Side-chain replacements in a nanobody against an Hpt domain

The target was an Hpt domain-containing protein from Desulfobacterales, possibly a single domain of it: MDLKILADKLGLDLEDIKELLELYIETTTADLIELKGAIDAKDASLAHAKAHSIKGGSGNLGLDKMYELAKEIDDLARVNALDGLDNIAQVMQETFNSLVEEFEQSN

The starting nanobody, numbered sequentially along the chain rather than by an antibody scheme: QVQLVESGGGLVQPGGSLRLSCAASRSIAEFYIVGWYRQAPGKERESVASHRRSGSIYYADSVKGRFTISRDNAKNTVYLQMNSLKPEDTAVYYCTTIMPSGILVSWGQGTQVTVSS

This is the structural model for those sequences.
């Protein structure tokens, strides 16, 4: 990810963008753990809540791939269509891991 | 969704003081970052002050020692005390917040501060 592009899009300086991304990473790390648990437990309501949270944060940051994956899970969980969500959640986890590696390497 | 309403702007002479307020629609104890930005005519928006999750407070070099960010959790209000104001502080001042859930970046409508003799 390019911090300058995000900063320009959001009208924030680089220090505030770094704090925002740290918050996104922290909250999304927790949400992904809970989402996996919800899918494994067939808990559609919890899966919807966690996917919705990831979708919101991803959309606010313009993280398009994370947003689209979270939206797909959110839409399906909202109607209790849980089959195959574990595959989509795995792709989202891998996408998130790559994003975290980019951020930790900074610039 | 957080709604923010700034107030306290106005016209003031150089050397004067103003206190800006930002009333929030939700508890400000929940904010990850609370901050003030400003935008002068023909310039880009710039960070003025922020209270960060780490506990640190950031001030732009141009305002250090003159401006103080604070908050009153009971009133859900964030303040910017601006002392020793200069003509170059003339700008629209915006309050911003970042929430932990959903990574919400909220902005107020802005309040005009004009420093002129």
């Amino acid at each position: 990810m390019d911090l300058k592009i995000l900063a320009d899009k959001l009208g924030l300086d680089l220090e505030d963008i770094k704090e925002l991304l740290e918050l996104y990473i922290e909250t999304t790390t927790a949400d992904l753990i809970e989402l996996k648990g919800a899918i494994d437990a067939k808990d559609a309501s919890l899966a919807h809540a966690k996917a919705h949270s990831i979708k919101g944060g991803s959309g606010n940051l313009g993280l398009d791939k994370m947003y689209e994956l979270a939206k797909e899970i959110d839409d399906l969980a909202r109607v209790n269509a849980l089959d195959g969500l574990d595959n989509i959640a795995q792709v989202m986890q891998e996408t998130f891991n790559s994003l975290v590696e980019e951020f930790e390497q900074s610039n | 969704q957080v709604q923010l309403v700034e107030s306290g702007g106005g016209l003031v002479q150089p050397g004067g003081s103003l206190r800006l307020s930002c009333a929030a629609s939700r508890s400000i104890a929940e904010f990850y970052i609370v901050g003030w930005y400003r935008q002068a005519p023909g310039k880009e928006r710039e960070s003025v002050a922020s209270h960060r999750r780490s506990g640190s407070i950031y001030y732009a070099d141009s305002v250090k020692g003159r401006f103080t960010i604070s908050r009153d959790n009971a009133k859900n209000t964030v303040y910017l005390q601006m002392n020793s104001l200069k003509p170059e502080d003339t700008a629209v001042y915006y309050c911003t917040t970042i929430m932990p859930s959903g990574i919400l970046v909220s902005w107020g409508q802005g309040t005009q501060v004009t420093v002129s003799s």

All structures and binding outcomes described here were computed, and none was measured.

The first mutant was R52Q/R53K, in the nanobody's CDR2. R52 had formed salt bridges with target E15 and D16 and lain against E19, while R53 had paired with target E26. The mutant ranked lower than the starting design, and no reliable complex emerged. Glutamine removed a positive charge from beside an acidic patch, which may have mattered, although the lysine could share the blame.

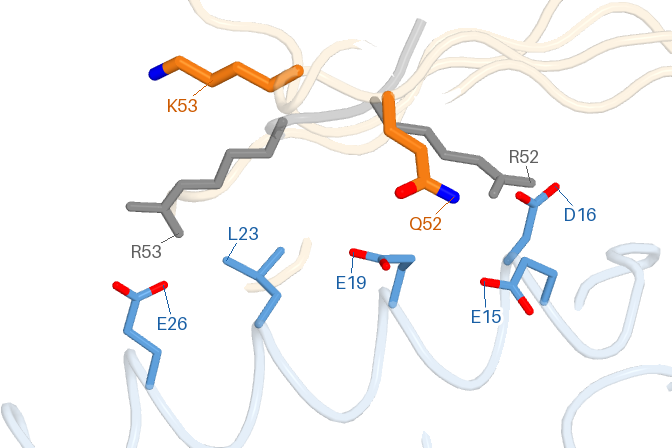
R52Q/R53K near target E15, D16, E19 and E26, with old side chains gray, new ones orange and target residues blue. Throughout, dashed lines are the polar contacts of just the one model drawn; the text follows the consensus of the predictions, so the two can differ.

R52F/R53S replaced the same salt-bridging arginines with an aromatic ring and a small hydroxyl side chain. The predicted effect was negative, and the nanobody again could not be placed with confidence. Both charges were gone, plausibly leaving too little to orient CDR2 against the target's carboxylates.

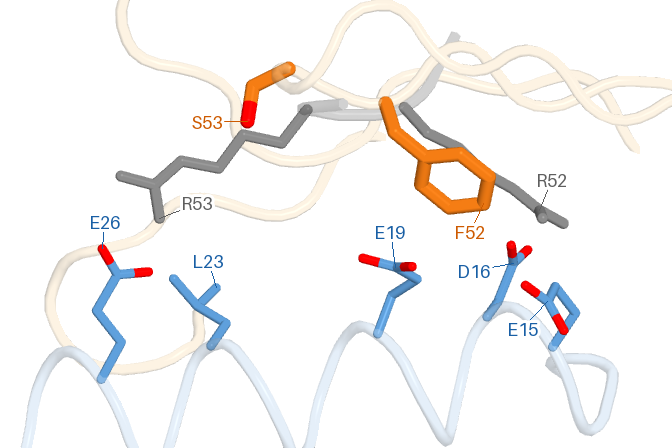
R52F/R53S beside target E15, D16, E19 and E26.

R52Y/I103V combined a change at that acidic patch with one in CDR3. I103 had rested on target L20, L23, Y24, G57 and L61, its backbone hydrogen-bonded to N60. This mutant was inferior by the score and had no dependable binding geometry. Lost salt bridges or valine's shorter reach could have been responsible.

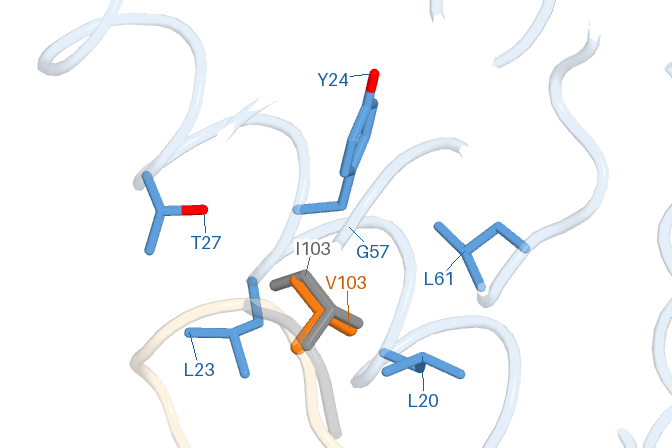
I103V among target L20, L23, Y24, T27, G57 and L61.

In Y58F/I98L, the CDR2 tyrosine had only grazed target D13, and the CDR3 isoleucine had packed against target L20. The mutant was expected to be a weaker binder. Both replacements were conservative, and with no trustworthy model of the complex the cause stayed unclear. The starting sequence remained the parent.

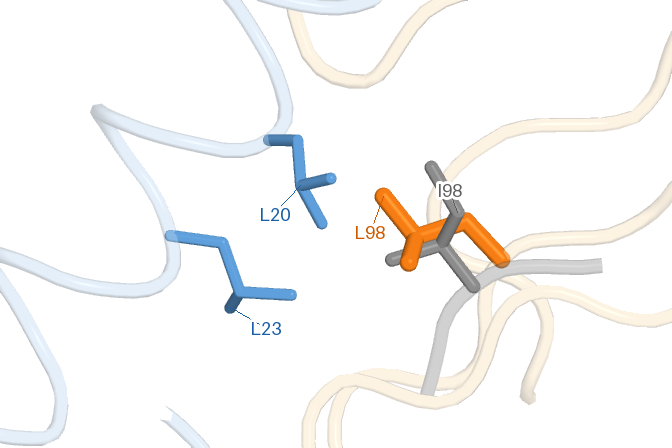
I98L next to target L20 and L23.

Y58R/I103F changed the tyrosine at the fringe of target D13 and the isoleucine on the hydrophobic patch around L20, L23 and Y24. It ranked higher and became the parent sequence. R58 formed a salt bridge with target D16 and lay along E15, while F103 kept the isoleucine's packing partners and added T27. Nanobody R52 lost its bridge to E15, and R53 its bridge to E26. A well-placed charge and a broader nonpolar surface could each have outweighed those losses.

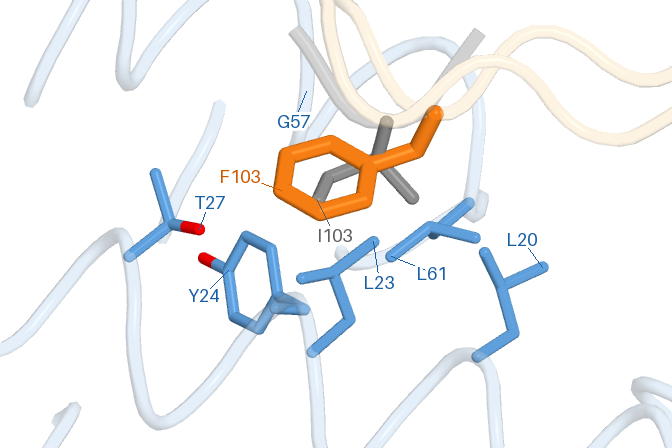
I103F with target L20, L23, Y24, T27, G57 and L61.

I33V/F103I shortened a CDR1 residue that had touched target E19 and restored isoleucine on the hydrophobic patch. The ranking was essentially unchanged, so the parent sequence stayed. V33 only skimmed D16 and E19, I103 no longer reached T27, and nanobody R52 lost its bridge to D16. New packing of nanobody P100 on target L23 and V105 on L20 may have compensated. The tie hinted that R58 had supplied much of the preceding gain.

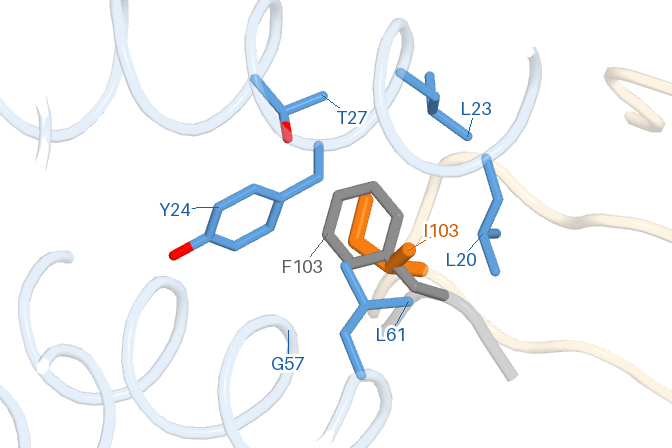
F103I against target L20, L23, Y24, T27, G57 and L61.

Next came I33L/R52W. In the parent sequence, both residues had packed on target E19, and R52 had been salt-bridged to D16 and E19. The predicted effect was strongly positive, and both replacements were carried forward. W52 hydrogen-bonded to D16 and spread across D16, E19, L20 and L23, whereas L33 scarcely met D16. Nanobody S50 gained a hydrogen bond to D16, V105 and W107 engaged target L10, and Y32 stopped packing on E19.

An indole offers both an NH donor and a broad nonpolar face, so it probably suited this boundary between acids and leucines, though its effect was not separated from that of L33. The earlier aromatics at 52 had been tested with other partners and without R58 to supply a nearby charge.

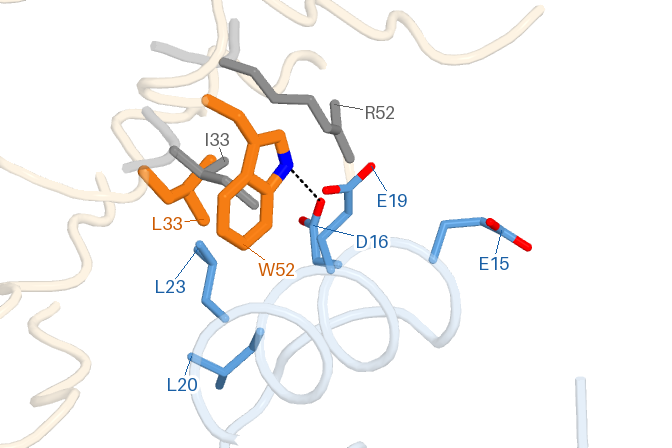
I33L/R52W facing target E15, D16, E19, L20 and L23.

Y32F/G102D removed the hydroxyl from a CDR1 ring that had rested on target L23, and added a side chain where a CDR3 glycine's backbone had bonded to target N60. The mutant was level with the parent sequence by the score and was not kept. F32 still met L23, suggesting the hydroxyl was dispensable. D102 retained the backbone bond and touched target G56. Nanobody L104 gained contact with N60, while V105 left L10.

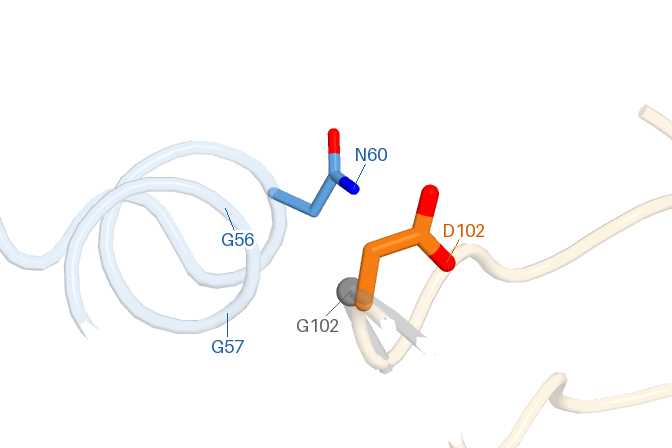
G102D near target G56, G57 and N60.

S50T/R58Y altered CDR2 residues that had both held target D16, S50 by a hydrogen bond and R58 by a salt bridge. R58 had also paired with D13 and packed on E15. A weaker binder was expected from this combination. T50 hardly reached D16, Y58 had no stable contact, and nanobody W52 lost its own hydrogen bond to D16. Added packing of nanobody Y37 on D13 apparently could not offset the weakened polar network.

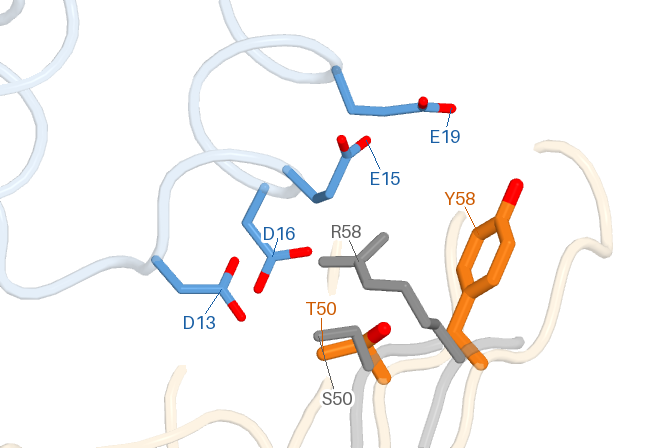
S50T/R58Y beside target D13, E15, D16 and E19.

In S56R/G102D, the CDR2 serine had just brushed target E19, and the glycine had made its backbone bond to N60. The predicted effect was neutral, leaving the parent sequence in place. R56 formed a salt bridge with E19, and D102 behaved as before. An ion pair at the rim may barely repay the cost of displacing water.

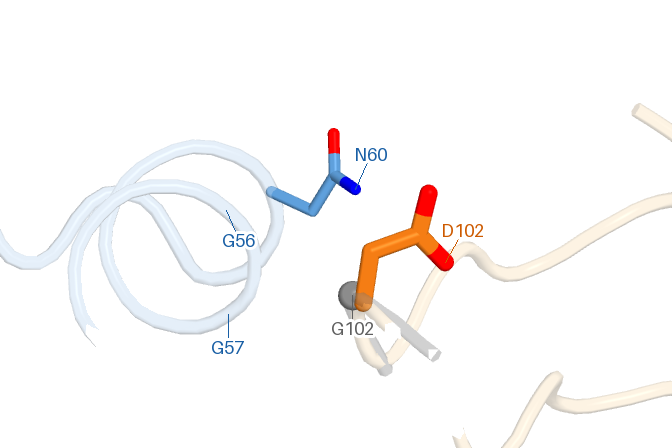
G102D alongside target G56, G57 and N60.

P100K/G102D paired the same change at the N60-bonded glycine with replacement of a CDR3 proline that had no steady hold on the target. This mutant was superior by the score and became the parent sequence. D102 now added a side-chain hydrogen bond to N60, and nanobody L104 packed on that residue, but K100 made no lasting contact. Since G102D had been in two neutral mutants, the lysine may have helped indirectly, through loop shape or charge balance. The contacts did not settle this.

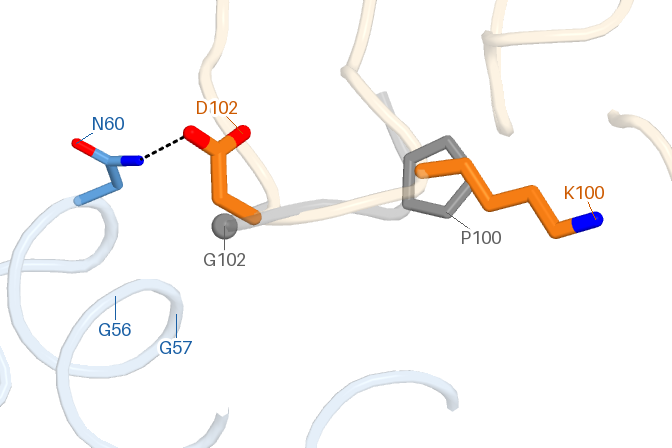
P100K/G102D near target G56, G57 and N60.

F103W/L104Y enlarged neighboring CDR3 residues. F103 had covered target L20, L23, Y24, T27 and L61, and L104 had leaned on N60. The mutant ranked below the parent sequence. W103 reached G56, G57 and N60 but lost L61, Y104 barely met N60, and framework S47 came off target D13. The larger rings may have fitted less snugly despite the tryptophan's wider reach.

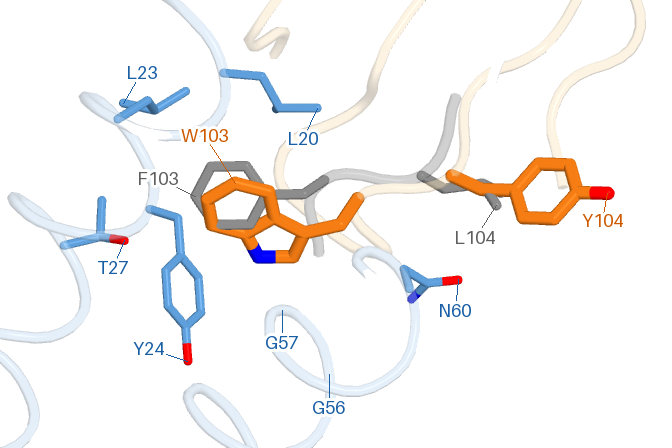
F103W/L104Y with target L20, L23, Y24, T27, G56, G57 and N60.

R58G/L104V removed the arginine that had bridged to target D16 and lain along E15, and shortened the leucine on N60. It was expected to be a much weaker binder. G58 had no persistent contact, V104 only grazed N60, and framework W107 lost its hydrogen bond to the backbone of target L10. Both mutants that removed R58 had fared worse, consistent with a need for its charge, though each carried another replacement.

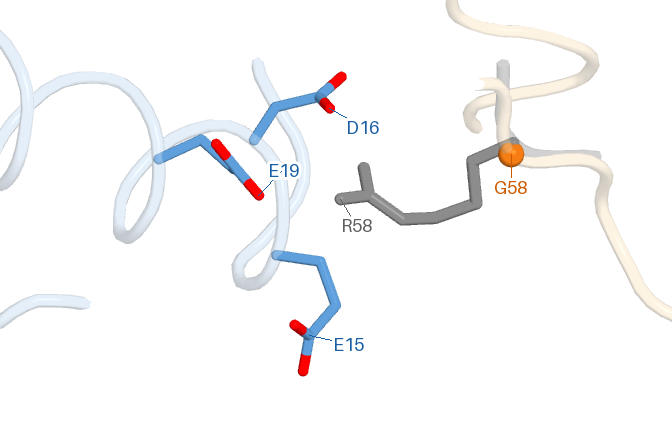
R58G opposite target E15, D16 and E19.

Y32V/W52D replaced the tyrosine on target L23 and the tryptophan spanning D16, E19, L20 and L23. The predicted effect was sharply negative. V32 still touched L23, but D52 lost the leucines and brought its negative charge close to E19, and nanobody S50 no longer bonded to D16. Repulsion and lost packing at 52 were the likeliest causes.

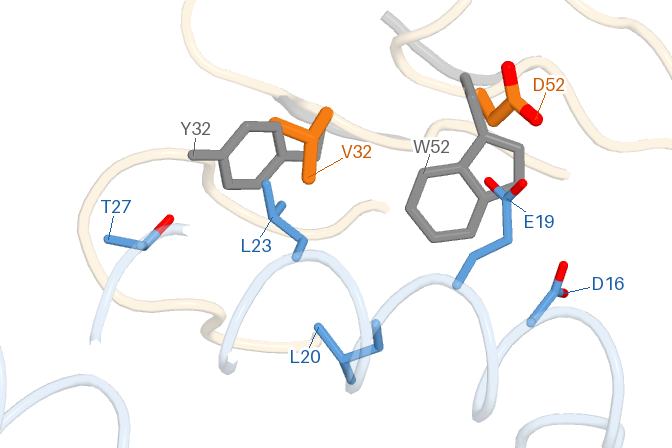
Y32V/W52D near target D16, E19, L20, L23 and T27.

I98F/F103L changed CDR3 residues that had both packed on target L20, with F103 also covering the rest of the hydrophobic patch. The mutant was far inferior by the score, and no convincing complex was obtained. Both mutants altered at 98 had ended this way, so isoleucine's shape may matter there, but it was never replaced alone.

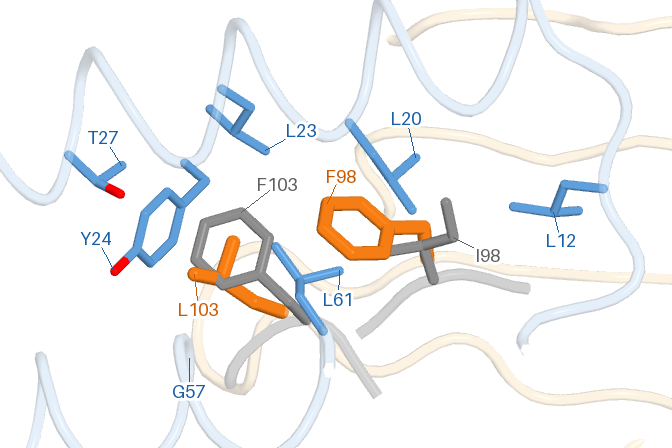
I98F/F103L among target L12, L20, L23, Y24, T27, G57 and L61.

W52Y/S56T exchanged the indole lying across target D16, E19, L20 and L23 for a phenol, and modified a serine with no regular contact. It ranked lower. Y52 hydrogen-bonded to D16 and packed on E19 but missed both leucines, and T56 stayed unengaged. Nanobody Y32 regained E19 and L33 settled on D16, apparently without making up the difference. The tryptophan's nonpolar reach therefore seemed important.

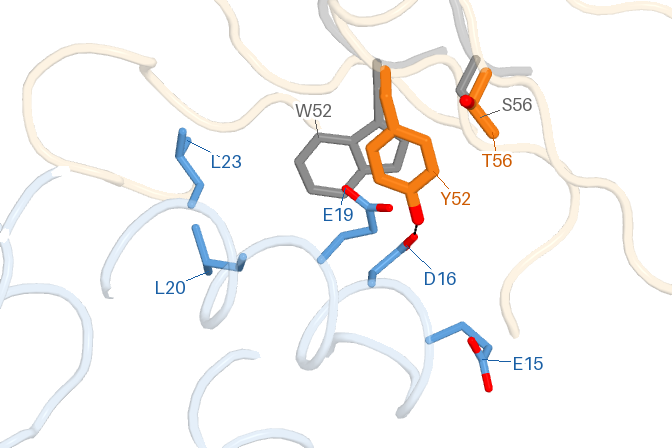
W52Y/S56T facing target E15, D16, E19, L20 and L23.

In F103S/V105I, the phenylalanine had sat on the hydrophobic patch and the CDR3 valine on target L12. The expectation was a far weaker binder. S103 merely brushed N60, and although I105 reached both L10 and L12, nanobody W107 lost its bond to the L10 backbone. Uncovering the patch probably dominated, since a small polar side chain cannot bury it.

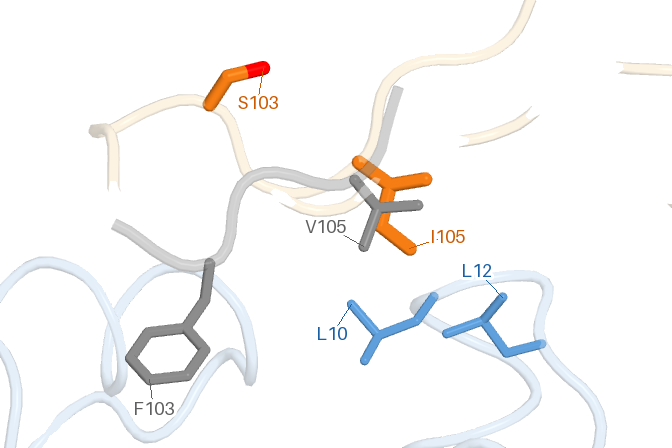
F103S/V105I with target L10 and L12, the old binder laid onto the new pose.

S50G/F103M removed the hydroxyl that had bonded to target D16 and put a flexible chain in place of the ring on the hydrophobic patch. The predicted effect was negative. G50 made no steady contact, and M103 touched L20, Y24, G57 and L61 but lost L23 and T27. Either the missing hydrogen bond or the poorer coverage could account for this.

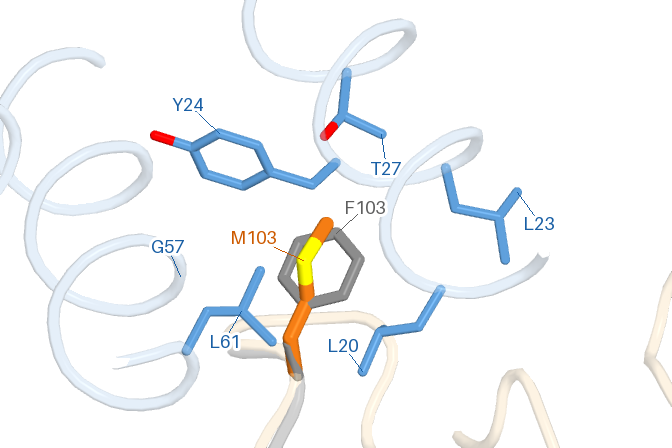
S50G/F103M seen at position 103, with target L20, L23, Y24, T27, G57 and L61.

The best design carried I33L/R52W/Y58R/P100K/G102D/I103F. It ranked far higher than the start, with a confidently predicted interface.

Its sequence was: QVQLVESGGGLVQPGGSLRLSCAASRSIAEFYLVGWYRQAPGKERESVASHWRSGSIRYADSVKGRFTISRDNAKNTVYLQMNSLKPEDTAVYYCTTIMKSDFLVSWGQGTQVTVSS

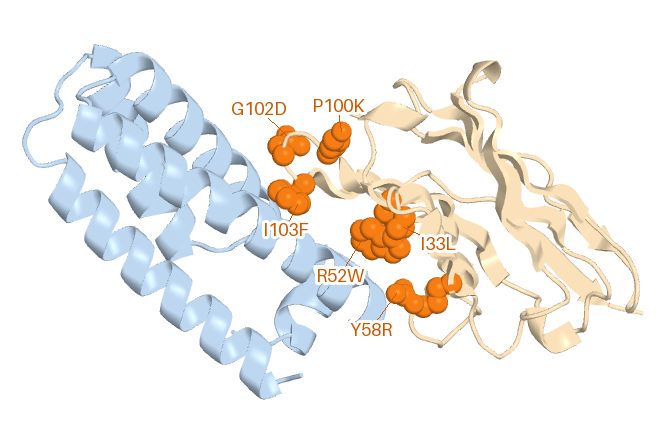
The final complex, with the target pale blue, the nanobody pale orange and side chains that differ from the start shown as orange spheres.

Overall, the predictions favored a nanobody that covered the target's hydrophobic patch while surrounding D16 with polar partners. On the patch, they favored a sizeable nonpolar residue at nanobody 103, with phenylalanine retained and isoleucine comparable in one pairing, supported by I98 on target L20 and Y32 on L23. At the acidic edge, they favored arginine at 58, serine at 50 and tryptophan at 52, which reached from the acids to the leucines. Nanobody D102 and L104 held target N60, with K100 nearby in the loop, while Y37, S47, V105 and W107 lined the stretch from target L10 to D16.

The predictions argued against an acid or a smaller ring at 52, removing the charge at 58 or the serine at 50, a small polar residue at 103, extra bulk at 103 and 104 together, and disturbing I98. Because every mutant carried paired replacements, these preferences for individual positions remained inferences.